The starting design is an 80-residue minibinder that rests a helix and a long loop against a nitroreductase family deazaflavin-dependent oxidoreductase from Actinomycetes.

Target: MTDFNDRIIAEFRANDGVVGGPFTGAQLLLLTTTGAKSGERRVAPVMYFAEGDTSYVIASKAGSPTNPAWFHNLVAHPTVSVEAATDDGIESYTATAEQVTGELRERLYTKFSSTNPGFAEYQRKTDRVIPIVALTRAG

Starting design: SVKYSSKSFSMSKDFSYDDLMELGKLLNKKAKELKKEHGIEFKVFQLNPDEMEDGNPPVIYLKPPKEHAKEFEKIVKKFQ

Co-folded model of the target and the binder:
């Protein structure tokens, strides 16, 4: 696990936020969270979708029965850092993370699933309602 | 209309990042050939990075056109 994510992070940072291979065409960001128990900073590459000024990330973990560590971390410590590609290179910013619920969560999940072949399968594989998290710029 | 087949493949713990990048390249090439040859536009494969967070091998999800599903499955199986 660490080797894969370390390689993805390195490529992201070296290539203005672009990672090839199976991630070709994916919008990726680097999400830095504070460990819920350890307090250590943890960086995770995550697929995201933007609507307006808000970026959304999906705690799919491939339809695993449990949520990913970064979700638990941002619930405990909702101030996070984001690195994301722009036309002018990688932008770094602080964001407030907030779980999306209700009709908005359902609309966003449907939208992601329609264009990303794994997402519908992820939700079908698990009884958990896969969380969607809004990342809103701090300030 | 185009009908699709959905299938998942668990990869071994020996499946490396270089293997993953090569697999992605081959799947994308095949999808591009089908688009050129048949005018069929589809997204066969896209991986979410957090699938690999806990040291588990990645699960590869395919959703190719049903008529061509075995061609894509053969590519994935080379890496299992």
């Amino acid at each position: 696990m660490t080797d894969f994510n370390d390689r993805i992070i390195a490529e992201f940072r070296a290539n203005d936020g672009v990672v090839g291979g199976p991630f070709t065409g994916a919008q990726l960001l680097l999400l830095t969270t504070t460990g819920a128990k350890s307090g250590e900073r943890r960086v995770a590459p995550v697929m995201y979708f933007a609507e307006g000024d808000t970026s959304y990330v999906i705690a799919s973990k491939a339809g695993s029965p449990t949520n990913p560590a970064w979700f638990h971390n941002l619930v405990a410590h909702p101030t996070v850092s984001v690195e994301a590609a722009t036309d002018d290179g990688i932008e770094s910013y602080t964001a407030t993370a907030e779980q999306v619920t209700g009709e908005l969560r359902e609309r966003l999940y449907t939208k992601f699933s329609s264009t990303n072949p794994g997402f519908a399968e992820y939700q079908r594989k698990t009884d958990r309602v896969i969380p969607i998290v809004a990342l809103t710029r701090a300030g | 209309s185009v009908k699709y087949s959905s299938k998942s493949f668990s990869m071994s713990k020996d499946f490396s990042y270089d293997d993953l990048m090569e697999l992605g390249k081959l799947l994308n090439k095949k999808a591009k050939e089908l688009k050129k040859e048949h005018g069929i536009e589809f997204k066969v494969f896209q991986l979410n990075p957090d699938e690999m967070e806990d040291g588990n091998p990645p699960v590869i999800y395919l959703k190719p056109p049903k008529e061509h599903a075995k061609e894509f499955e053969k590519i994935v199986k080379k890496f299992q």

Every structure here is computed, and every verdict on binding is a prediction drawn from the modelled interface, not a measurement.

On the binder's first helix, Y17, L20 and M21 cover a largely nonpolar target patch around F4, I8 and P22. The binder's loop sets L47 and P49 against target F23, then offers polar side chains to target S60, K61 and W70. This design begins as the running best.

## Candidate 1

Binder S16 grazes target F4, and binder L20 lies against target F4 and P22. Do S to A at position 16 and L to F at position 20 give a tighter hold?

Result: Seemingly not; the predicted grip stays similar. A16 still grazes target F4 and F20 adds target F23, but lost hydrogen bonds to target W70 and K125 may offset this.

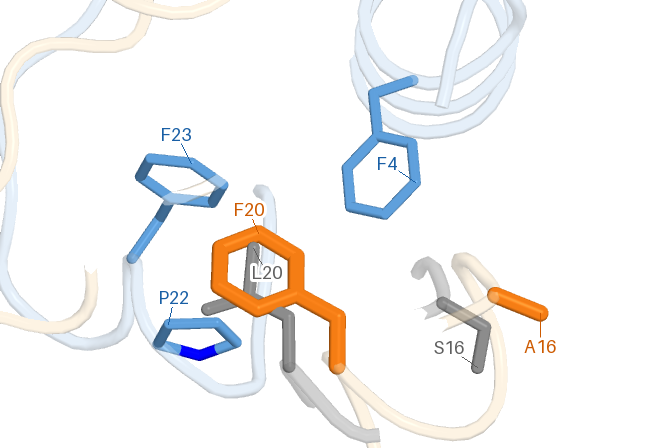
L to F at position 20 and S to A at position 16, with old side chains gray, new ones orange, and target F4, P22 and F23 blue. These views use one predicted model apiece and draw its polar contacts as dashes; the description keeps to bonds found in a majority of the models.

## Candidate 2

Binder Q46 touches target A26; binder E51 meets target A62 and hydrogen-bonds to Y122. Would Q to H at position 46 and E to G at position 51 improve the binder?

Result: Probably not; predicted binding looks unchanged. H46 reaches target M47, P117 and F119 while G51 gives up the hydrogen bond, perhaps an even trade.

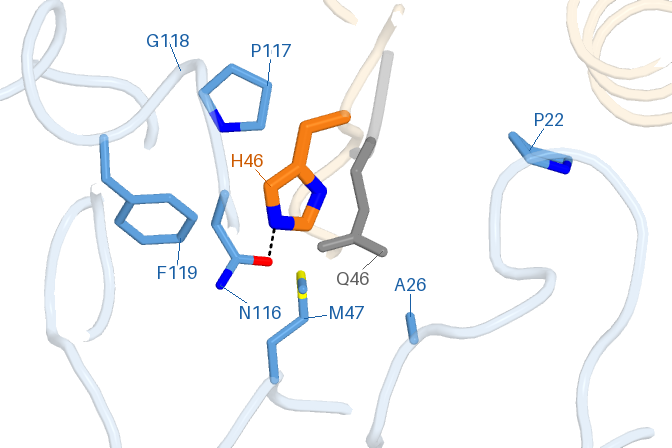
Q to H at position 46, with target A26, M47, P117 and F119.

## Candidate 3

Consider L to Y at position 47 and D to E at position 54. The leucine contacts target P22 and F23; the aspartate pairs with target K61. Is binding raised, lowered or preserved?

Result: Preserved, by prediction. Y47 keeps only target F23 and E54 has no steady partner, suggesting the salt bridge is dispensable.

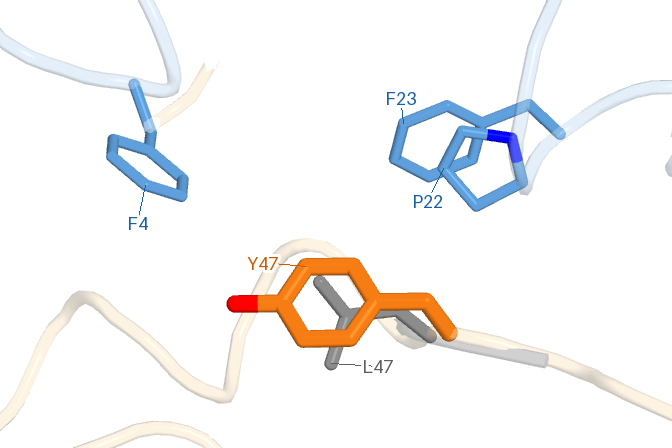
L to Y at position 47, with target F4, P22 and F23.

## Candidate 4

Binder L20 covers target F4 and P22, while binder V44 makes no lasting contact. Is a candidate with L to E at position 20 and V to A at position 44 worth synthesizing for tighter binding?

Result: No, it is predicted to bind far worse. No reliable placement emerges. Burying a charge against nonpolar rings is a plausible cause, though the alanine could also disturb the fold.

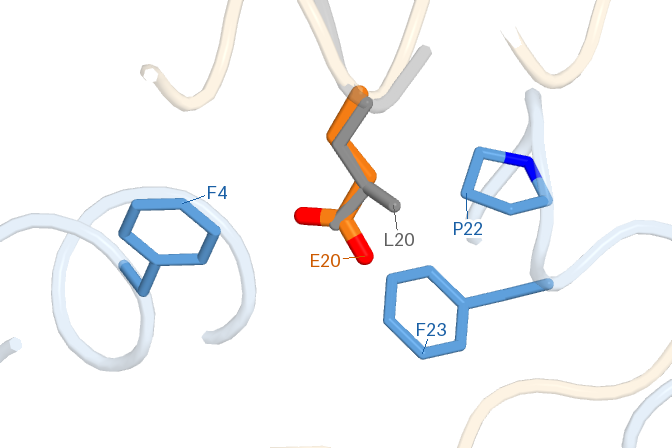
L to E at position 20, with target F4, P22 and F23.

## Candidate 5

Binder F45 leans on target P22, and binder P49 nestles among target F23, L28 and P45. Should we worry about F to R at position 45 and P to K at position 49?

Result: Yes, binding is predicted to worsen greatly. The bound arrangement is uncertain. Both mutations put charge on nonpolar surface, and losing proline may also slacken the loop.

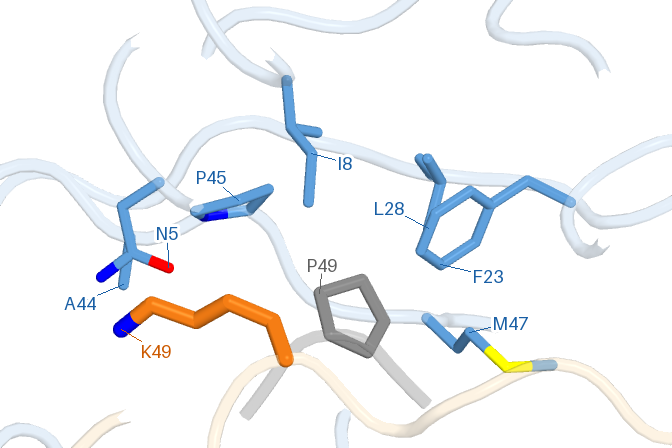
P to K at position 49, with target F23, L28 and P45.

## Candidate 6

Binder M52 touches target F4; binder Y61 meets target Y122 and hydrogen-bonds to K125. Do M to F at position 52 and Y to E at position 61 strengthen or weaken the complex?

Result: Neither, as modelled. F52 adds target N5, I8 and F23. E61 forms a salt bridge with target K125 but leaves Y122, so gains and losses may cancel.

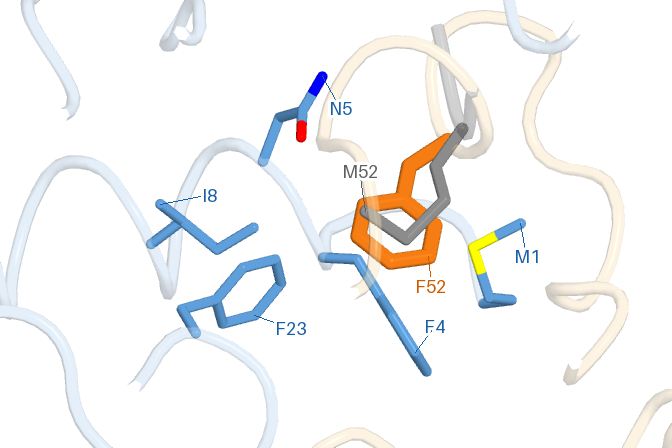
M to F at position 52, with target F4, N5, I8 and F23.

## Candidate 7

Binder L20, F45 and L47 surround target P22. Does the hold tighten with L to F at position 20, F to N at position 45 and L to V at position 47?

Result: Seemingly not; the computed grip is similar. F20 again reaches target F23, N45 skims target P22 and T24, and V47 stays on target P22. The added ring may compensate for the smaller loop residues.

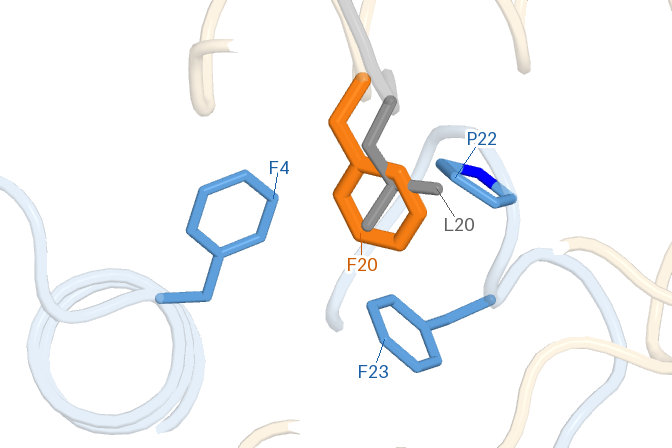
L to F at position 20, with target F4, P22 and F23.

## Candidate 8

Binder M21 meets target G20 and P22, binder Q46 target A26, and binder E53 target P68 and A69. Would M to I at position 21, Q to A at position 46 and E to D at position 53 make a better binder?

Result: Probably not; predicted binding is worse. With no trustworthy placement, the cause is unclear. The shorter aspartate might miss glutamate's hydrogen bond to the target A69 backbone.

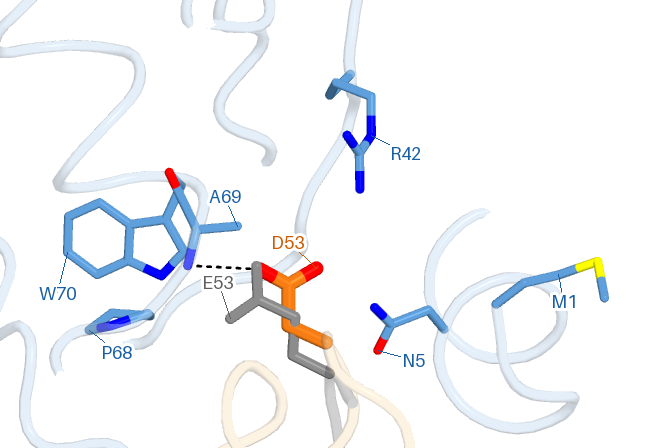
E to D at position 53, with target P68, A69 and W70.

## Candidate 9

Consider F to V at position 45 and L to I at position 47, where both old residues touch target P22. Does binding rise, fall or hold?

Result: It is predicted to hold. V45 only brushes target P22, while I47 covers target P22 and F23, apparently enough nonpolar contact here.

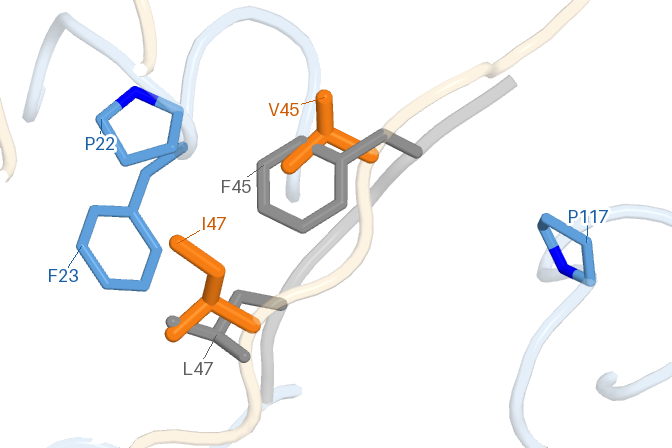
L to I at position 47 and F to V at position 45, with target P22 and F23.

## Candidate 10

Binder N48 and D50 hydrogen-bond to target S60 and W70, respectively. For tighter binding, do N to Q at position 48 and D to G at position 50 merit synthesis?

Result: Probably not; modelled binding looks unchanged. Q48 keeps target S60 and adds the I58 backbone. G50 trades target W70 for backbone bonds to N5 and P45, perhaps of similar worth.

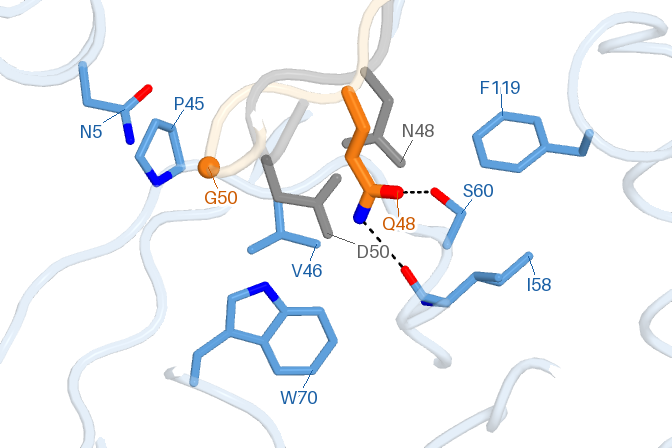
N to Q at position 48 and D to G at position 50, with target N5, P45, I58, S60 and W70.

## Candidate 11

Binder L20 and M21 both rest against target P22. Is there reason to fear L to V at position 20 and M to K at position 21?

Result: Yes, binding is predicted to worsen. The binder cannot be placed with confidence. A shorter side chain and a new charge probably erode the helix's nonpolar face.

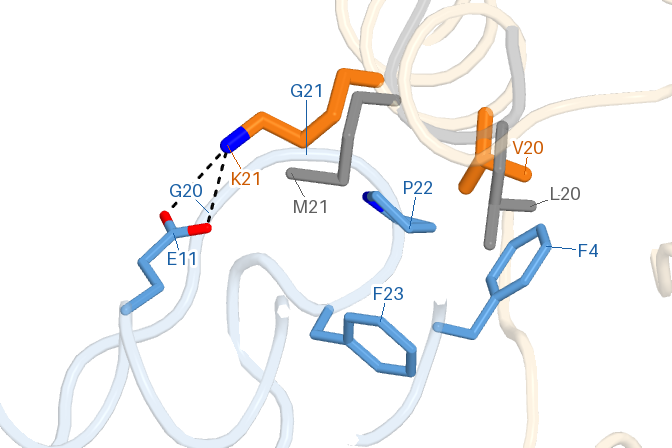
M to K at position 21 and L to V at position 20, with target F4, G20 and P22.

## Candidate 12

Binder G24 skims target G21 and P22, binder K43 engages target T115 and P117, and binder M52 touches target F4. Is the complex stronger or weaker with G to A at position 24, K to M at position 43 and M to F at position 52?

Result: Neither, by prediction. A24 fits more snugly and F52 adds target I8 and F23, but M43 abandons a hydrogen bond to target T115, possibly erasing the benefit.

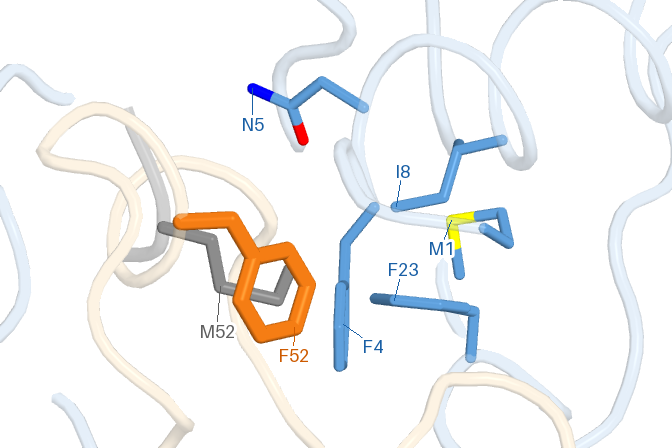
M to F at position 52, with target F4, I8 and F23.

## Candidate 13

Binder F45 contacts target P22, and binder E51 target A62 and Y122. Do F to V at position 45 and E to M at position 51 tighten the grip?

Result: Seemingly not; the expected grip stays similar. V45 retains target P22, and M51 lies along target K61 and A62, suggesting the hydrogen bond to target Y122 is replaceable.

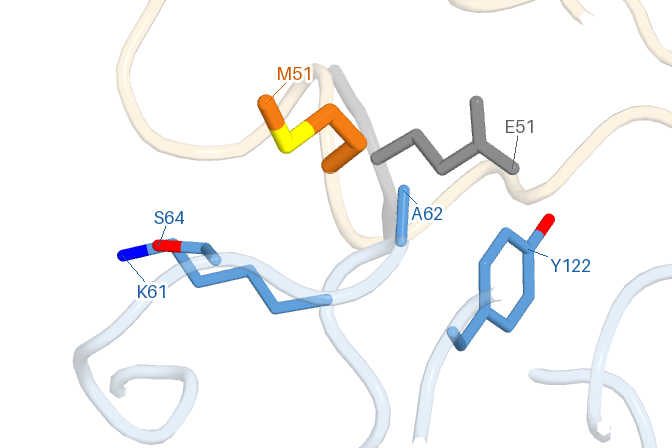
E to M at position 51, with target K61, A62 and Y122.

## Candidate 14

Binder L47 covers target P22 and F23, with a backbone hydrogen bond to the proline; binder D50 hydrogen-bonds to target W70. Would L to V at position 47 and D to S at position 50 improve the binder?

Result: Probably, yes; predicted binding is far better, and this becomes the running best. V47 keeps both neighbors without the backbone bond. S50 holds target W70 and adds P68, while binder P49 gains a backbone bond to target N5. A small, neutral hydroxyl may be easier to bury than a carboxylate. Valine brought no gain in candidate 7, but its partners differed, so neither mutation earns sole credit.

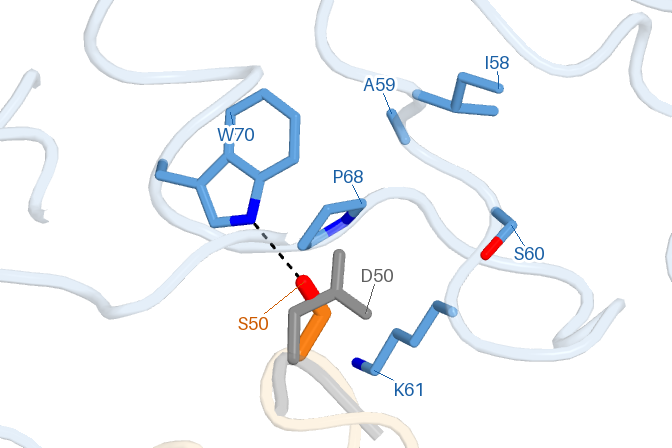
D to S at position 50, with target S60, K61, P68 and W70.

## Candidate 15

Consider F to V at position 45 and K to H at position 63. In the new running best, the old residues touch target P22 and P117, respectively. Is binding raised, lowered or preserved?

Result: Lowered, as computed. V45 keeps target P22 and H63 shifts to target G118. Binder S50 loses its bond to target W70, so the cost may be indirect; valine was tolerated in earlier settings.

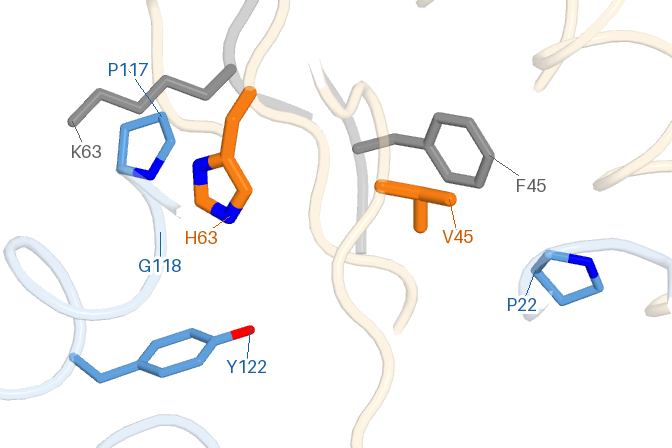
K to H at position 63 and F to V at position 45, with target P22, P117 and G118.

## Candidate 16

Binder K3 has no steady contact, binder Q46 now meets target M47, P117 and F119, and binder K63 touches target P117. Are K to N at position 3, Q to H at position 46 and K to H at position 63 worth making for tighter binding?

Result: Likely yes; predicted binding improves, and all three join the running best. N3 stays unengaged and H63 meets target G118. H46 sits against target F119 and Y122, hydrogen-bonding to the latter. A polar ring plausibly suits this aromatic corner, although each histidine appeared earlier without a gain, so context seems to matter.

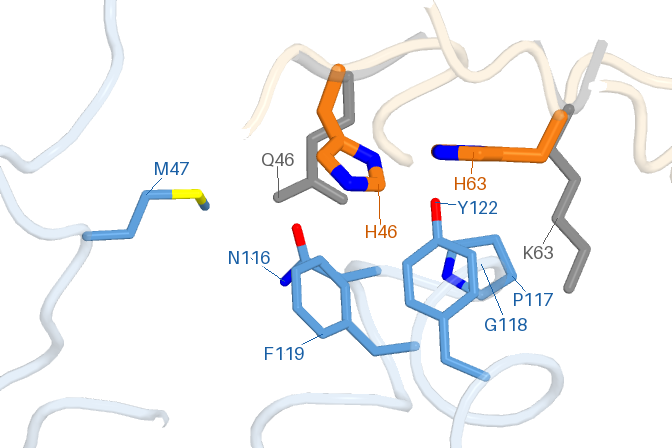
Q to H at position 46 and K to H at position 63, with target G118, F119 and Y122.

## Candidate 17

Binder N28 hydrogen-bonds to the target G21 backbone, while binder F45 and H63 touch target P22 and G118, respectively. Might N to L at position 28, F to W at position 45 and H to M at position 63 wreck binding?

Result: Yes, predicted binding is far worse. L28 trades its bond for contact with target T24, W45 adds a bond to the target P22 backbone, and M63 keeps target G118. The loop loses contacts at target S60, A62 and P68, perhaps because it is displaced.

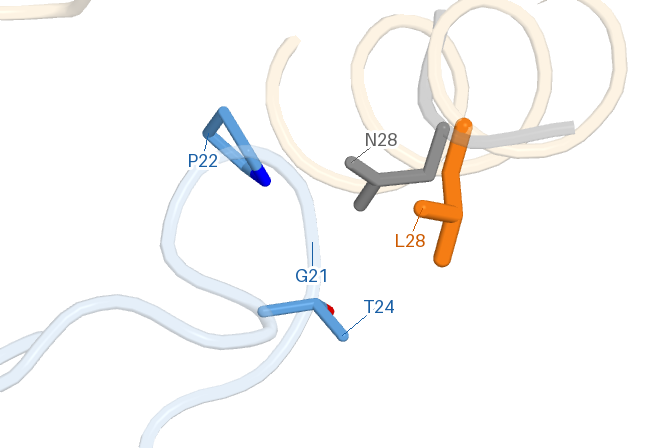
N to L at position 28, with target G21, P22 and T24.

## Candidate 18

Binder K43 and N48 hydrogen-bond to the backbones of target T115 and S60, respectively. Do K to T at position 43 and N to D at position 48 strengthen or weaken the complex?

Result: They strengthen the modelled complex, and both join the running best. T43 keeps its backbone bond and adds a bond to target N116. D48 bonds to target S60 and the K61 and A62 backbones. A carboxylate suits a run of backbone NH groups, which may explain the gain, though threonine could share the credit.

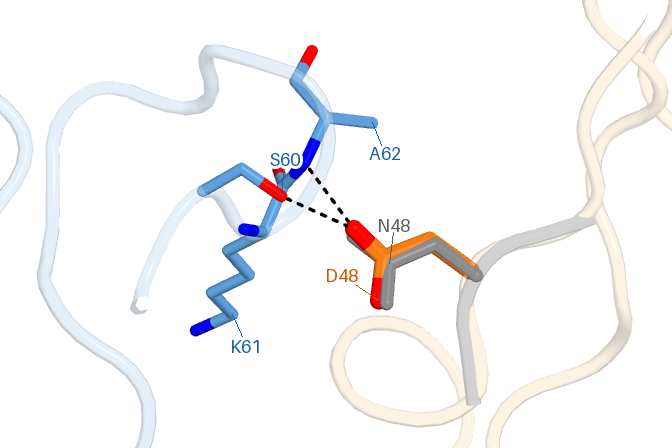
N to D at position 48, with target S60, K61 and A62.

## Candidate 19

Binder Y4 rests on target P117, binder S16 grazes target F4, and binder N28 bonds to target G21. Do Y to K at position 4, S to G at position 16 and N to R at position 28 give a tighter hold?

Result: Seemingly not; the predicted grip loosens sharply. K4 disengages, G16 still grazes target F4, and R28 moves to target T24. Binder F42 and T43 also lose target T115, suggesting that this edge lifts away.

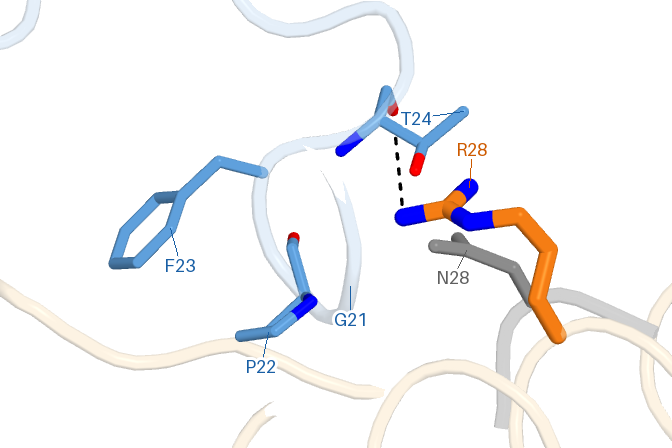
N to R at position 28, with target G21, P22 and T24.

## What this target wants

The overall best is candidate 18, which also carries the mutations of candidates 14 and 16. Its interface is confidently modelled, and it is predicted to bind far better than the start.

Final design: SVNYSSKSFSMSKDFSYDDLMELGKLLNKKAKELKKEHGIEFTVFHVDPSEMEDGNPPVIYLHPPKEHAKEFEKIVKKFQ

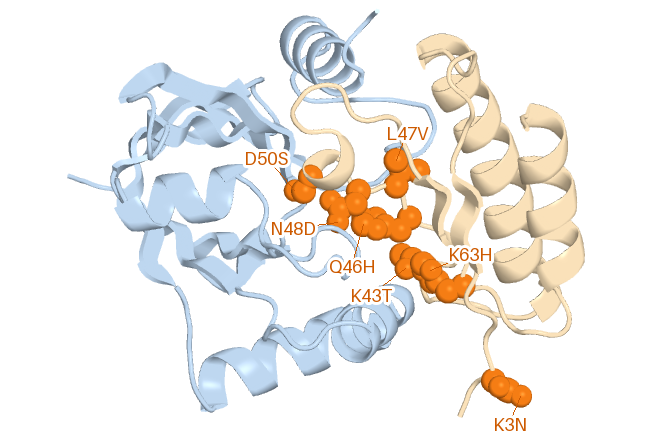
The final complex, with the target pale blue, the binder pale orange, and side chains that differ from the start as orange spheres.

The predictions favor nonpolar cover for target F4, P22 and F23, supplied by binder Y17, L20, M21, F45, V47, P49 and M52. Size has some latitude here, but candidates with larger rings brought no gain, and those placing charge at binder positions 20, 21, 45 or 49 all fared worse.

Beside that patch, they favor compact hydrogen-bonding residues in the binder's loop: aspartate at 48 for target S60 through A62, serine at 50 for target W70, and threonine at 43 for target T115 and N116. Histidine at 46 suits target F119 and Y122, while binder Y4 and H63 set rings against target P117.

They also favor keeping binder N28, which bonds to the target G21 backbone, since both candidates replacing it fell far behind. Because every mutation came with others, these preferences describe combinations and remain inferences for any single residue.